# Which swaps suit a nanobody against a UPF0122 protein?

The surface this nanobody covers is mostly helical, with aromatic and aliphatic side chains set among charged ones. It belongs to UPF0122 protein GX001_03695, from an Acholeplasmataceae bacterium. Every structure here is a model, and every binding outcome is a prediction computed from it, not a measurement.

Target sequence: MLRKLEKYNNLFDVYQKLLTEKQSNYFKMYYQKDYSLQEIADYYHVSRNAVYDQLKKTIAKLSDLEEKLKIVFKNEYRWHQYQRYLETKDEKYLKKMIEMEDENGI

Starting nanobody: QVQLVESGGGLVQPGGSLRLSCAASGITIYANTMGWYRQAPGKQRELVARSPSDFTTEYADSVKGRFTISRDNDKSTVYLQMNSLKPEDTAVYYCNIEYWDLPYEGDVESWGQGTQVTVSS

Predicted structure:
């Protein structure tokens, strides 16, 4: 389902290496492969509540990482500024992309 | 449990400005659809502004160019900046979140209690 799949996949794509194998597998099954909580529970021989608790913790961890690191936000910001540049040819949008990188201290 | 708390309403003169805030708890607003709706006495609740993501916005025609929805994901807060207010903007303003409720496994909406905006002549 689009709403279920869309909103957390961007976080997962960036931060999945910081998750345990169990967290990653449950996330993929639920948000990418569209399994229900009960189907995942049956597959791993655990309770539905155990799957729910693990997914809840995983989403919280991904959200905390993004709150602190903002990698997904910064990538989307740069993408939008570039699209605005392509539409307008106004160099201020390229400058906005450069200013975002300077503020990162990378 | 998801809770939304609106603030910033009040009495303002025509042409004035107000900034509404909606603080969310129990859920992140990241990538969730946030919205502002309003209901005047005797009328149906109507969309004012909607933000499906950090970079997409949608406005009712009656408020385009005057109102701006924005968000601060770090504070779990969505804002409605209202400029050039008119008497017809008088209403109770409600914050709304549309999200996937994990234990229910379905799309749900949650609403705040509302904040009154009155534009007096």
């Amino acid at each position: 389902m689009l709403r279920k799949l869309e909103k957390y996949n961007n976080l997962f794509d960036v931060y999945q290496k910081l998750l345990t194998e169990k967290q990653s597998n449950y996330f993929k099954m639920y948000y990418q492969k569209d399994y229900s909580l009960q189907e995942i529970a049956d597959y791993y021989h655990v309770s539905r509540n155990a799957v729910y608790d693990q997914l809840k913790k995983t989403i919280a961890k991904l959200s905390d990482l993004e709150e602190k690191l903002k990698i997904v936000f910064k990538n989307e910001y740069r993408w939008h500024q570039y699209q605005r540049y392509l539409e307008t040819k106004d160099e201020k949008y390229l400058k906005k992309m450069i200013e975002m990188e300077d503020e990162n201290g990378i | 449990q998801v809770q939304l708390v609106e603030s910033g309403g009040g009495l303002v003169q025509p042409g004035g400005s107000l900034r509404l805030s909606c603080a969310a708890s129990g859920i992140t607003i990241y990538a969730n659809t946030m919205g502002w709706y309003r209901q005047a006495p005797g009328k149906q609740r109507e969309l004012v502004a909607r933000s499906p993501s950090d970079f997409t916005t949608e406005y009712a025609d009656s408020v385009k160019g005057r109102f701006t929805i924005s968000r601060d994901n770090d504070k779990s807060t969505v804002y409605l900046q209202m400029n050039s207010l008119k008497p017809e903007d008088t209403a109770v303003y409600y914050c709304n979140i549309e999200y996937w409720d994990l234990p229910y496994e379905g799309d749900v909406e949650s609403w705040g209690q509302g904040t009154q905006v009155t534009v007096s002549s």

Numbering runs sequentially along each chain and follows no antibody scheme. Swaps are always in the binder and are made on the template, meaning the best design so far.

## Design 1

Is the variant with T28A and L102F predicted to bind better or worse than the starting template?

Result: Far worse, with no reliable placement on the target. In the template, Thr28 of CDR1 only grazes target Tyr8 and Ser63, while Leu102 of CDR3 nestles among target Tyr30, Tyr52, Leu55 and Lys56. A rigid ring may fit poorly there, though this pair cannot isolate the cause.

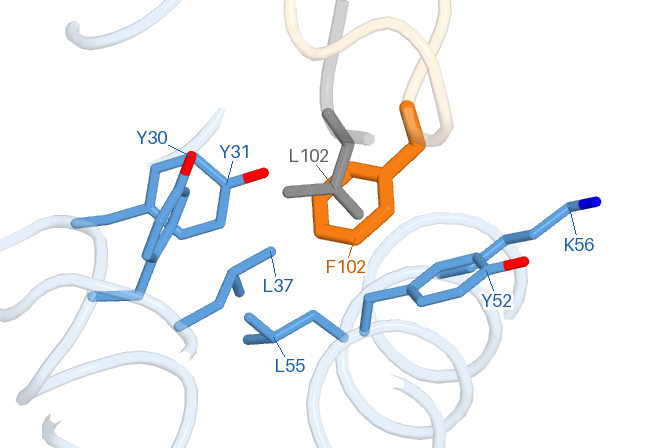
L102F among target Tyr30, Tyr52, Leu55 and Lys56, with the old side chain gray, the new one orange and target residues blue. Throughout, dashed lines are the polar contacts of just the one model drawn; the text goes by what most predictions agree on, which may be fewer bonds.

## Design 2

Does P103A compromise predicted binding?

Result: No, it strengthens it, and this becomes the template. Like proline, alanine at this CDR3 position rests on target Tyr52 and makes a backbone hydrogen bond to target Arg48. The unchanged contacts do not explain the gain.

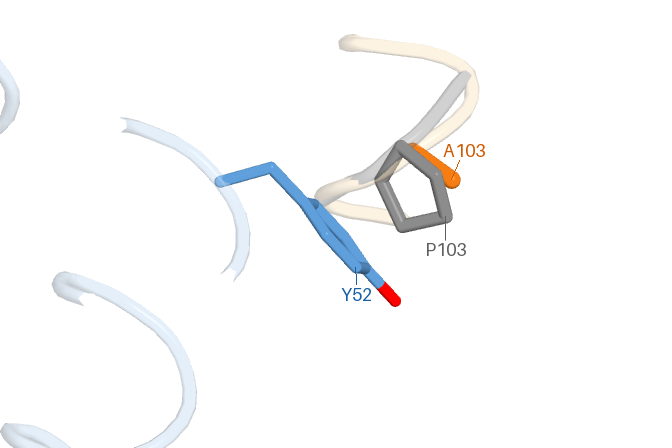
P103A beside target Tyr52.

## Design 3

If Y30N and E105Y go in, does predicted binding go down?

Result: Yes, steeply, and no convincing complex emerges. Binder Tyr30 in CDR1 ordinarily leans on target Leu11. Glu105 in CDR3 forms a salt bridge with target Arg48 and hydrogen bonds with target Tyr30 and the backbone of target Leu37. Losing either the ring at 30 or the charge at 105 could be responsible.

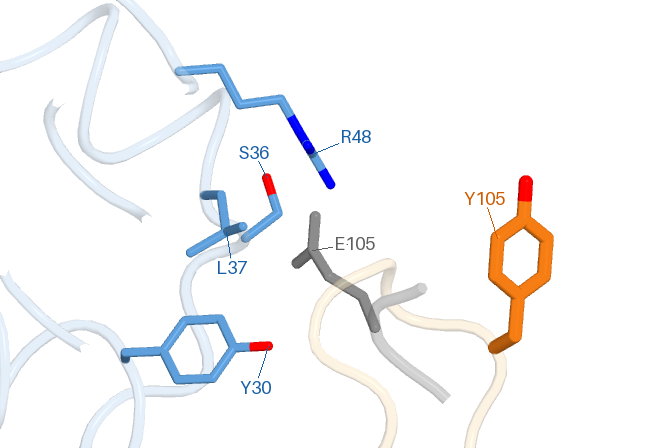
E105Y laid onto the template's pose, near target Tyr30, Leu37 and Arg48.

## Design 4

Do T28S, D54M and F55I tend to improve or spoil binding?

Result: They are predicted to spoil it. Position 28 still has no lasting contact. In CDR2, Met54 touches target Phe73 as aspartate does, and Ile55 keeps phenylalanine's partners, target Phe73, Glu76, Tyr77 and His80. Isoleucine may cover this aromatic patch less well, but the contacts alone do not account for the drop.

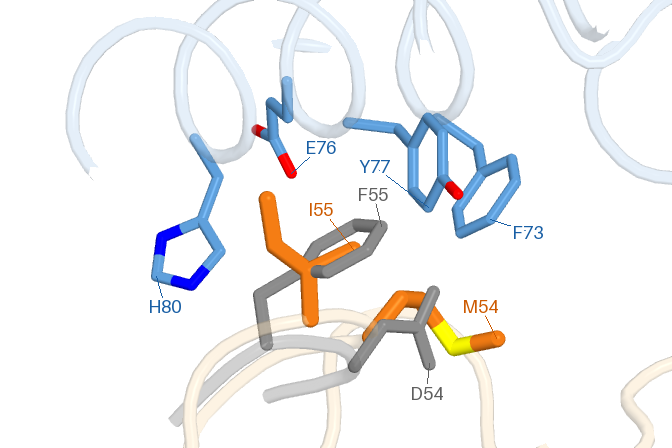
F55I and D54M against target Phe73, Glu76, Tyr77 and His80.

## Design 5

Does D54Y make the binder less effective?

Result: No, it is predicted to be about equally effective, and the template stays. Where Asp54 touches target Phe73, tyrosine also reaches target Val72 and Glu76 and hydrogen bonds to target Glu66. Binder Tyr30 gains a hydrogen bond to target Glu76. The added contacts bring no clear benefit.

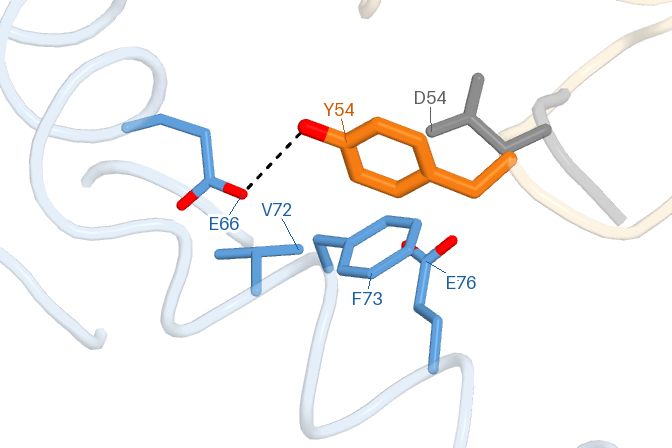
D54Y with target Glu66, Val72, Phe73 and Glu76.

## Design 6

True or false: W100D, L102I and D107Y make a weaker binder?

Result: True, modelled binding weakens. In CDR3, Trp100 lies against target Lys4 and Lys7 and hydrogen bonds to target Tyr30, whereas Asp100 touches target Tyr8 and bonds to target Tyr31. Ile102 trades target Tyr30 for Leu37, and Tyr107 contacts target Arg3 and Lys4 without aspartate's salt bridge to Arg3. Binder Tyr30 also leaves target Leu11, and Glu105 loses its bond to target Tyr30. No single swap can be blamed.

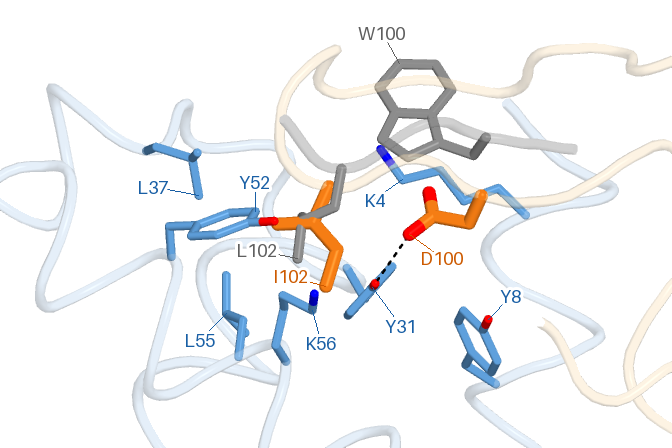
L102I and W100D among target Lys4, Tyr8, Tyr31, Leu37 and Tyr52.

## Design 7

Would a variant with F55Y and L102G bind better or worse than the template?

Result: Much worse in the prediction, which finds no dependable pose. Tyrosine adds a hydroxyl to the ring facing target Phe73 and Tyr77, while glycine removes the side chain lodged by target Tyr52 and Leu55 and may loosen CDR3. Either could do the damage.

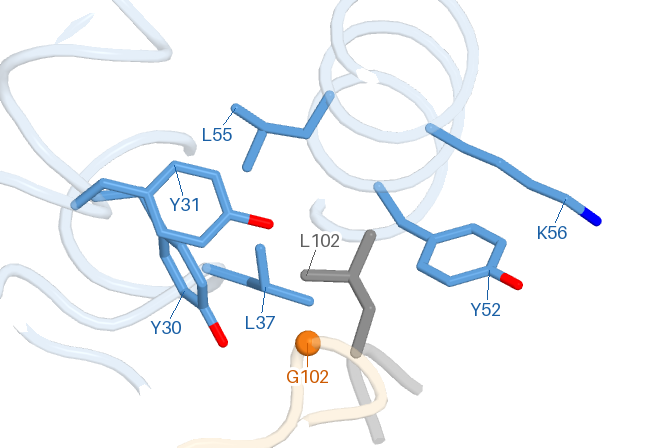
L102G laid onto the template's pose, near target Tyr30, Tyr52, Leu55 and Lys56.

## Design 8

Is binding compromised by Y30I?

Result: No, predicted binding is about the same, and the swap is not kept. Position 30 moves from target Leu11 to Glu66, binder Thr28 settles against target Ser63, and framework Asp74 no longer sits near the like charge of target Glu67. These changes may roughly cancel.

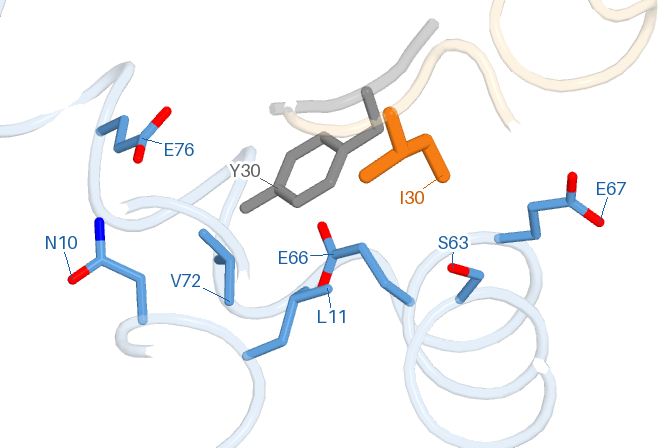
Y30I near target Leu11, Ser63, Glu66 and Glu67.

## Design 9

With D54N and F55E, does predicted binding fall?

Result: Yes, sharply. Glu55 finds no stable partner, and Asn54 leaves target Phe73 to hydrogen bond with target Glu6, suggesting a shifted binder. A carboxylate probably suits the aromatic patch poorly, especially beside target Glu76, although the swaps are not separated here.

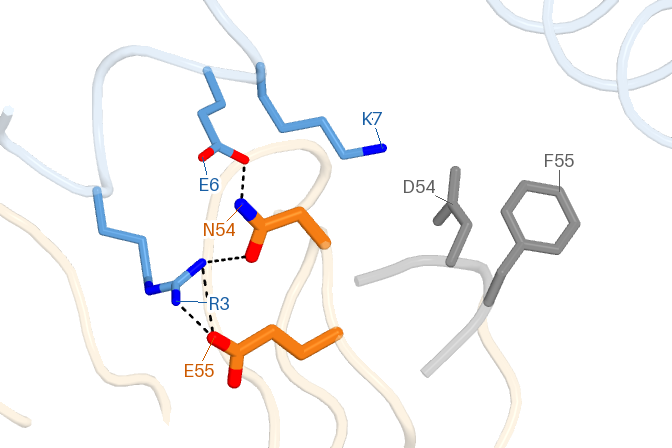
F55E and D54N near target Arg3, Glu6 and Lys7, with the old binder laid onto the new pose.

## Design 10

Does F55I alone tend to improve or spoil binding?

Result: It spoils predicted binding. Phenylalanine spans target Phe73, Glu76, Tyr77 and His80, but isoleucine retains only Glu76. Being hydrophobic appears insufficient here, and the broad, flat ring probably matters.

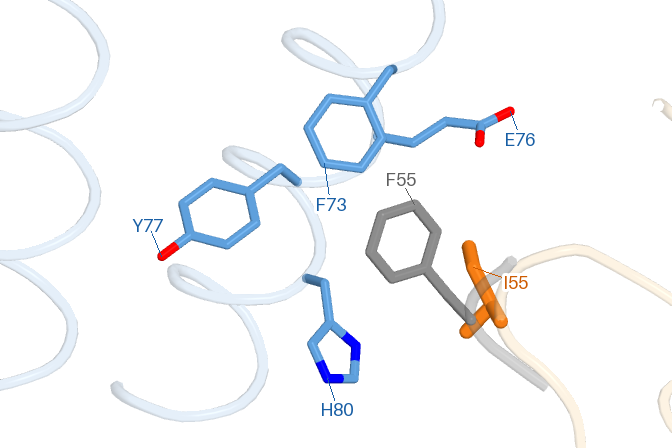
F55I beside target Phe73, Glu76, Tyr77 and His80.

## Design 11

Does Y30E render the binder less effective?

Result: Yes, far less in the model, which cannot place it with confidence. The ring resting on target Leu11 gives way to a negative charge, plausibly unwelcome beside that leucine and nearby target acids such as Glu76.

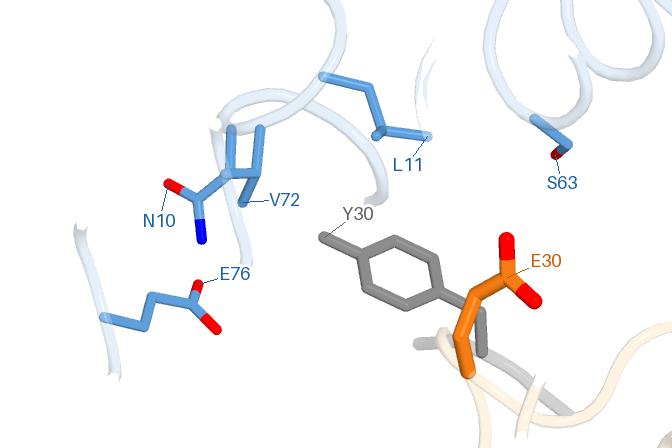
Y30E laid onto the template's pose, near target Leu11, Ser63, Val72 and Glu76.

## Design 12

True or false: W100D alone weakens the binder?

Result: True, predicted binding is far weaker and the pose becomes uncertain. Aspartate might seem a match for target Lys4 and Lys7, but tryptophan's broad face and its hydrogen bond to target Tyr30 apparently matter more. Why the same swap costs less within design 6 is unclear.

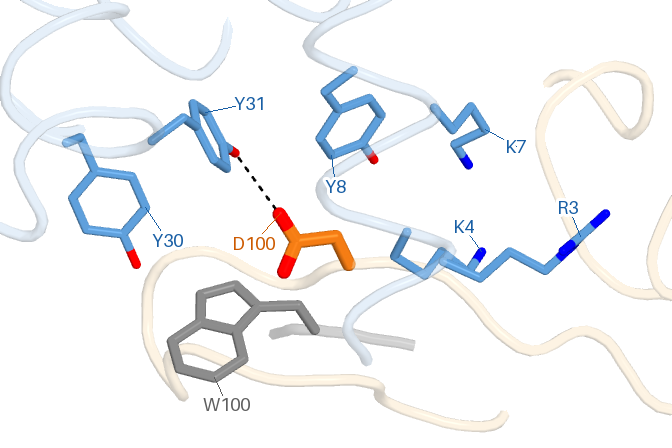
W100D among target Lys4, Lys7, Tyr8, Tyr30 and Tyr31.

## Design 13

Does combining Y30I, D54Y and D107E give better or worse binding than the template?

Result: Better, by prediction, and all three swaps enter the template. Ile30 keeps tyrosine's contact with target Leu11 and adds target Ser63, Glu66 and Glu67. Tyr54 extends from target Phe73 to Val72 and Glu66, hydrogen bonding to the latter. Glu107 preserves the salt bridge to target Arg3, and Thr28 gains contact with target Ser63. The first two swaps are neutral singly, so the gain may come from the longer acid or from the combination.

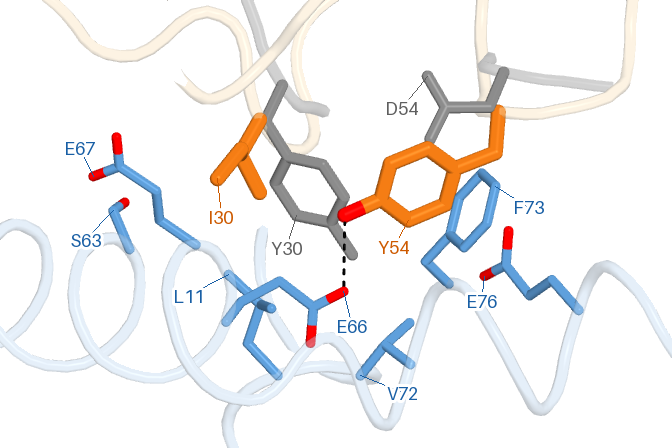
Y30I and D54Y with target Leu11, Ser63, Glu66, Val72 and Phe73.

## Design 14

Do I30H, Y54S and E107V compromise binding?

Result: Yes, predicted binding suffers badly. His30 holds target Leu11 and Glu66 but loses Ser63 and Glu67, and little Ser54 keeps none of tyrosine's contacts. Val107 touches target Leu2 and cannot pair with target Arg3. Packing, a hydrogen bond and a salt bridge go together, so their shares are unknown.

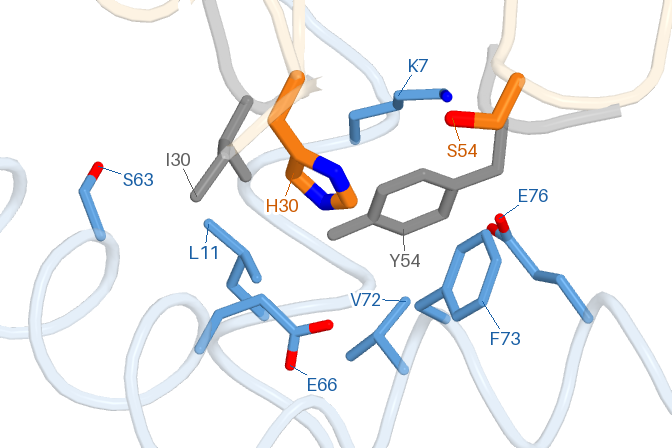
I30H and Y54S near target Leu11, Ser63, Glu66 and Phe73.

## Design 15

If L102F goes in by itself, does predicted binding drop?

Result: Yes, a long way. Phenylalanine keeps leucine's partners, target Tyr30, Tyr52, Leu55 and Lys56, and adds target Tyr31 and Ile59, while binder Glu107 loses its packing against target Arg3. The larger ring may crowd the site, touching more while fitting worse.

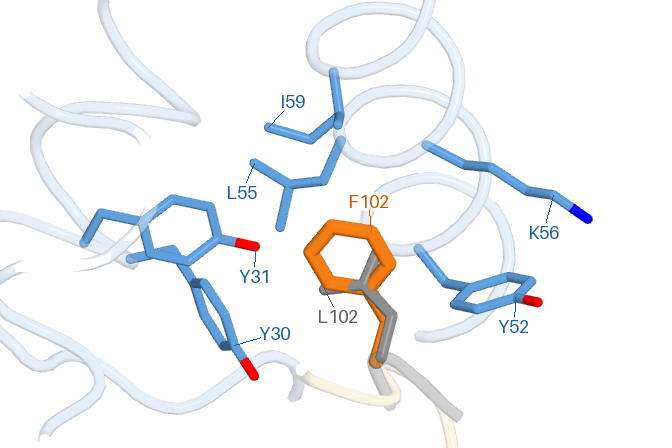
L102F among target Tyr30, Tyr31, Tyr52, Leu55, Lys56 and Ile59.

## Design 16

Are T33P and L102V likely to improve or spoil binding?

Result: They are expected to spoil it. Pro33 in CDR1 brushes target Lys7, where threonine has no regular contact. The shorter Val102 gains target Leu37 and a backbone hydrogen bond to target Tyr30, but loses target Leu55 and Lys56. Elsewhere, Asn32 bonds to target Tyr8 and Ile30 leaves target Ser63. Valine's shorter reach or proline's rigidity could be the cause.

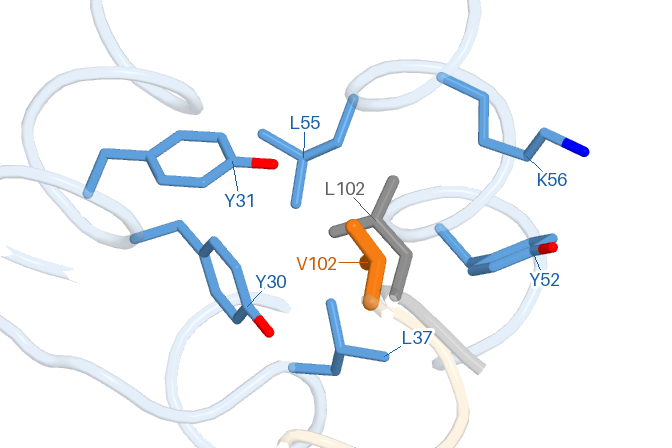
L102V with target Tyr30, Leu37, Tyr52, Leu55 and Lys56.

## Design 17

Do T28S and A31G leave the binder less effective?

Result: No, it is predicted to be more effective, and both swaps join the template. Ser28 only skims target Ser63, which threonine rests against. Gly31 exchanges alanine's contact with target Tyr8 for a backbone hydrogen bond to target Lys7. Smaller residues may let CDR1 settle more favorably, but neither swap is tested alone.

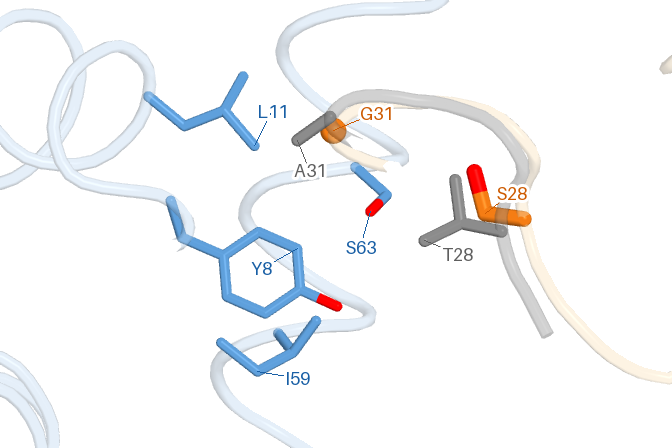
A31G and T28S near target Tyr8, Leu11, Ile59 and Ser63.

## Design 18

True or false: G106R makes a weaker binder?

Result: False, predicted binding barely shifts, and the template stands. Neither glycine nor arginine at this CDR3 position engages the target consistently. Binder Tyr54 gains a backbone hydrogen bond with target Glu76, to no evident advantage.

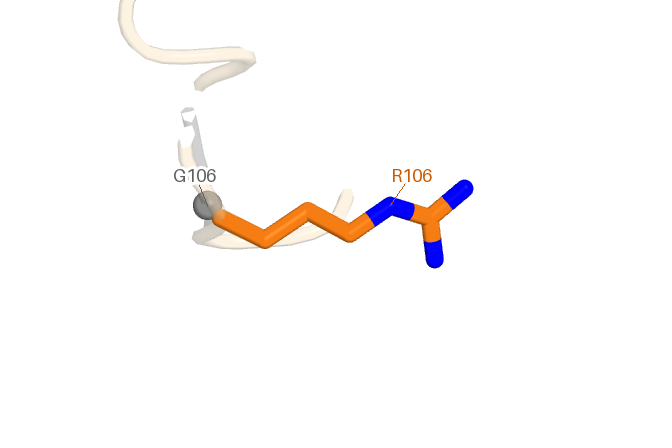
G106R, with no target residue close enough to draw.

## Which design comes out best?

Design 17 does, with far better predicted binding than the start and a confidently modelled interface. It carries T28S, Y30I, A31G, D54Y, P103A and D107E.

Final sequence: QVQLVESGGGLVQPGGSLRLSCAASGISIIGNTMGWYRQAPGKQRELVARSPSYFTTEYADSVKGRFTISRDNDKSTVYLQMNSLKPEDTAVYYCNIEYWDLAYEGEVESWGQGTQVTVSS

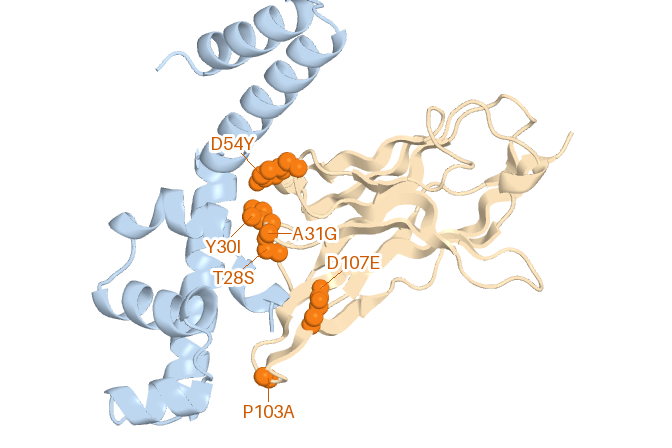
The whole final complex, with the target pale blue, the binder pale orange and side chains that differ from the start as orange spheres.

## What does this target want from a binder?

The predictions favor keeping three hydrophobic anchors: Phe55 on the patch around target Phe73 and Tyr77, Trp100 against target Lys4 and Lys7, and Leu102 among target Tyr30, Tyr52, Leu55 and Lys56. The favored designs also retain acids at 98 and 107 for target Arg3 and at 105 for target Arg48, though none of these charges is tested in isolation.

Around that core, the models prefer alanine at 103, small Ser28 and Gly31 as a pair, and Ile30, Tyr54 and Glu107 as a set, with isoleucine on target Leu11 and tyrosine bonded to target Glu66.

They argue against glutamate at 30, aspartate at 100, isoleucine at 55 and phenylalanine at 102, each harmful alone. Combined swaps also cast doubt on an acid at 55 and on glycine, valine or isoleucine at 102. On this surface, a side chain's shape and charge seem to matter more to predicted binding than how many residues it touches.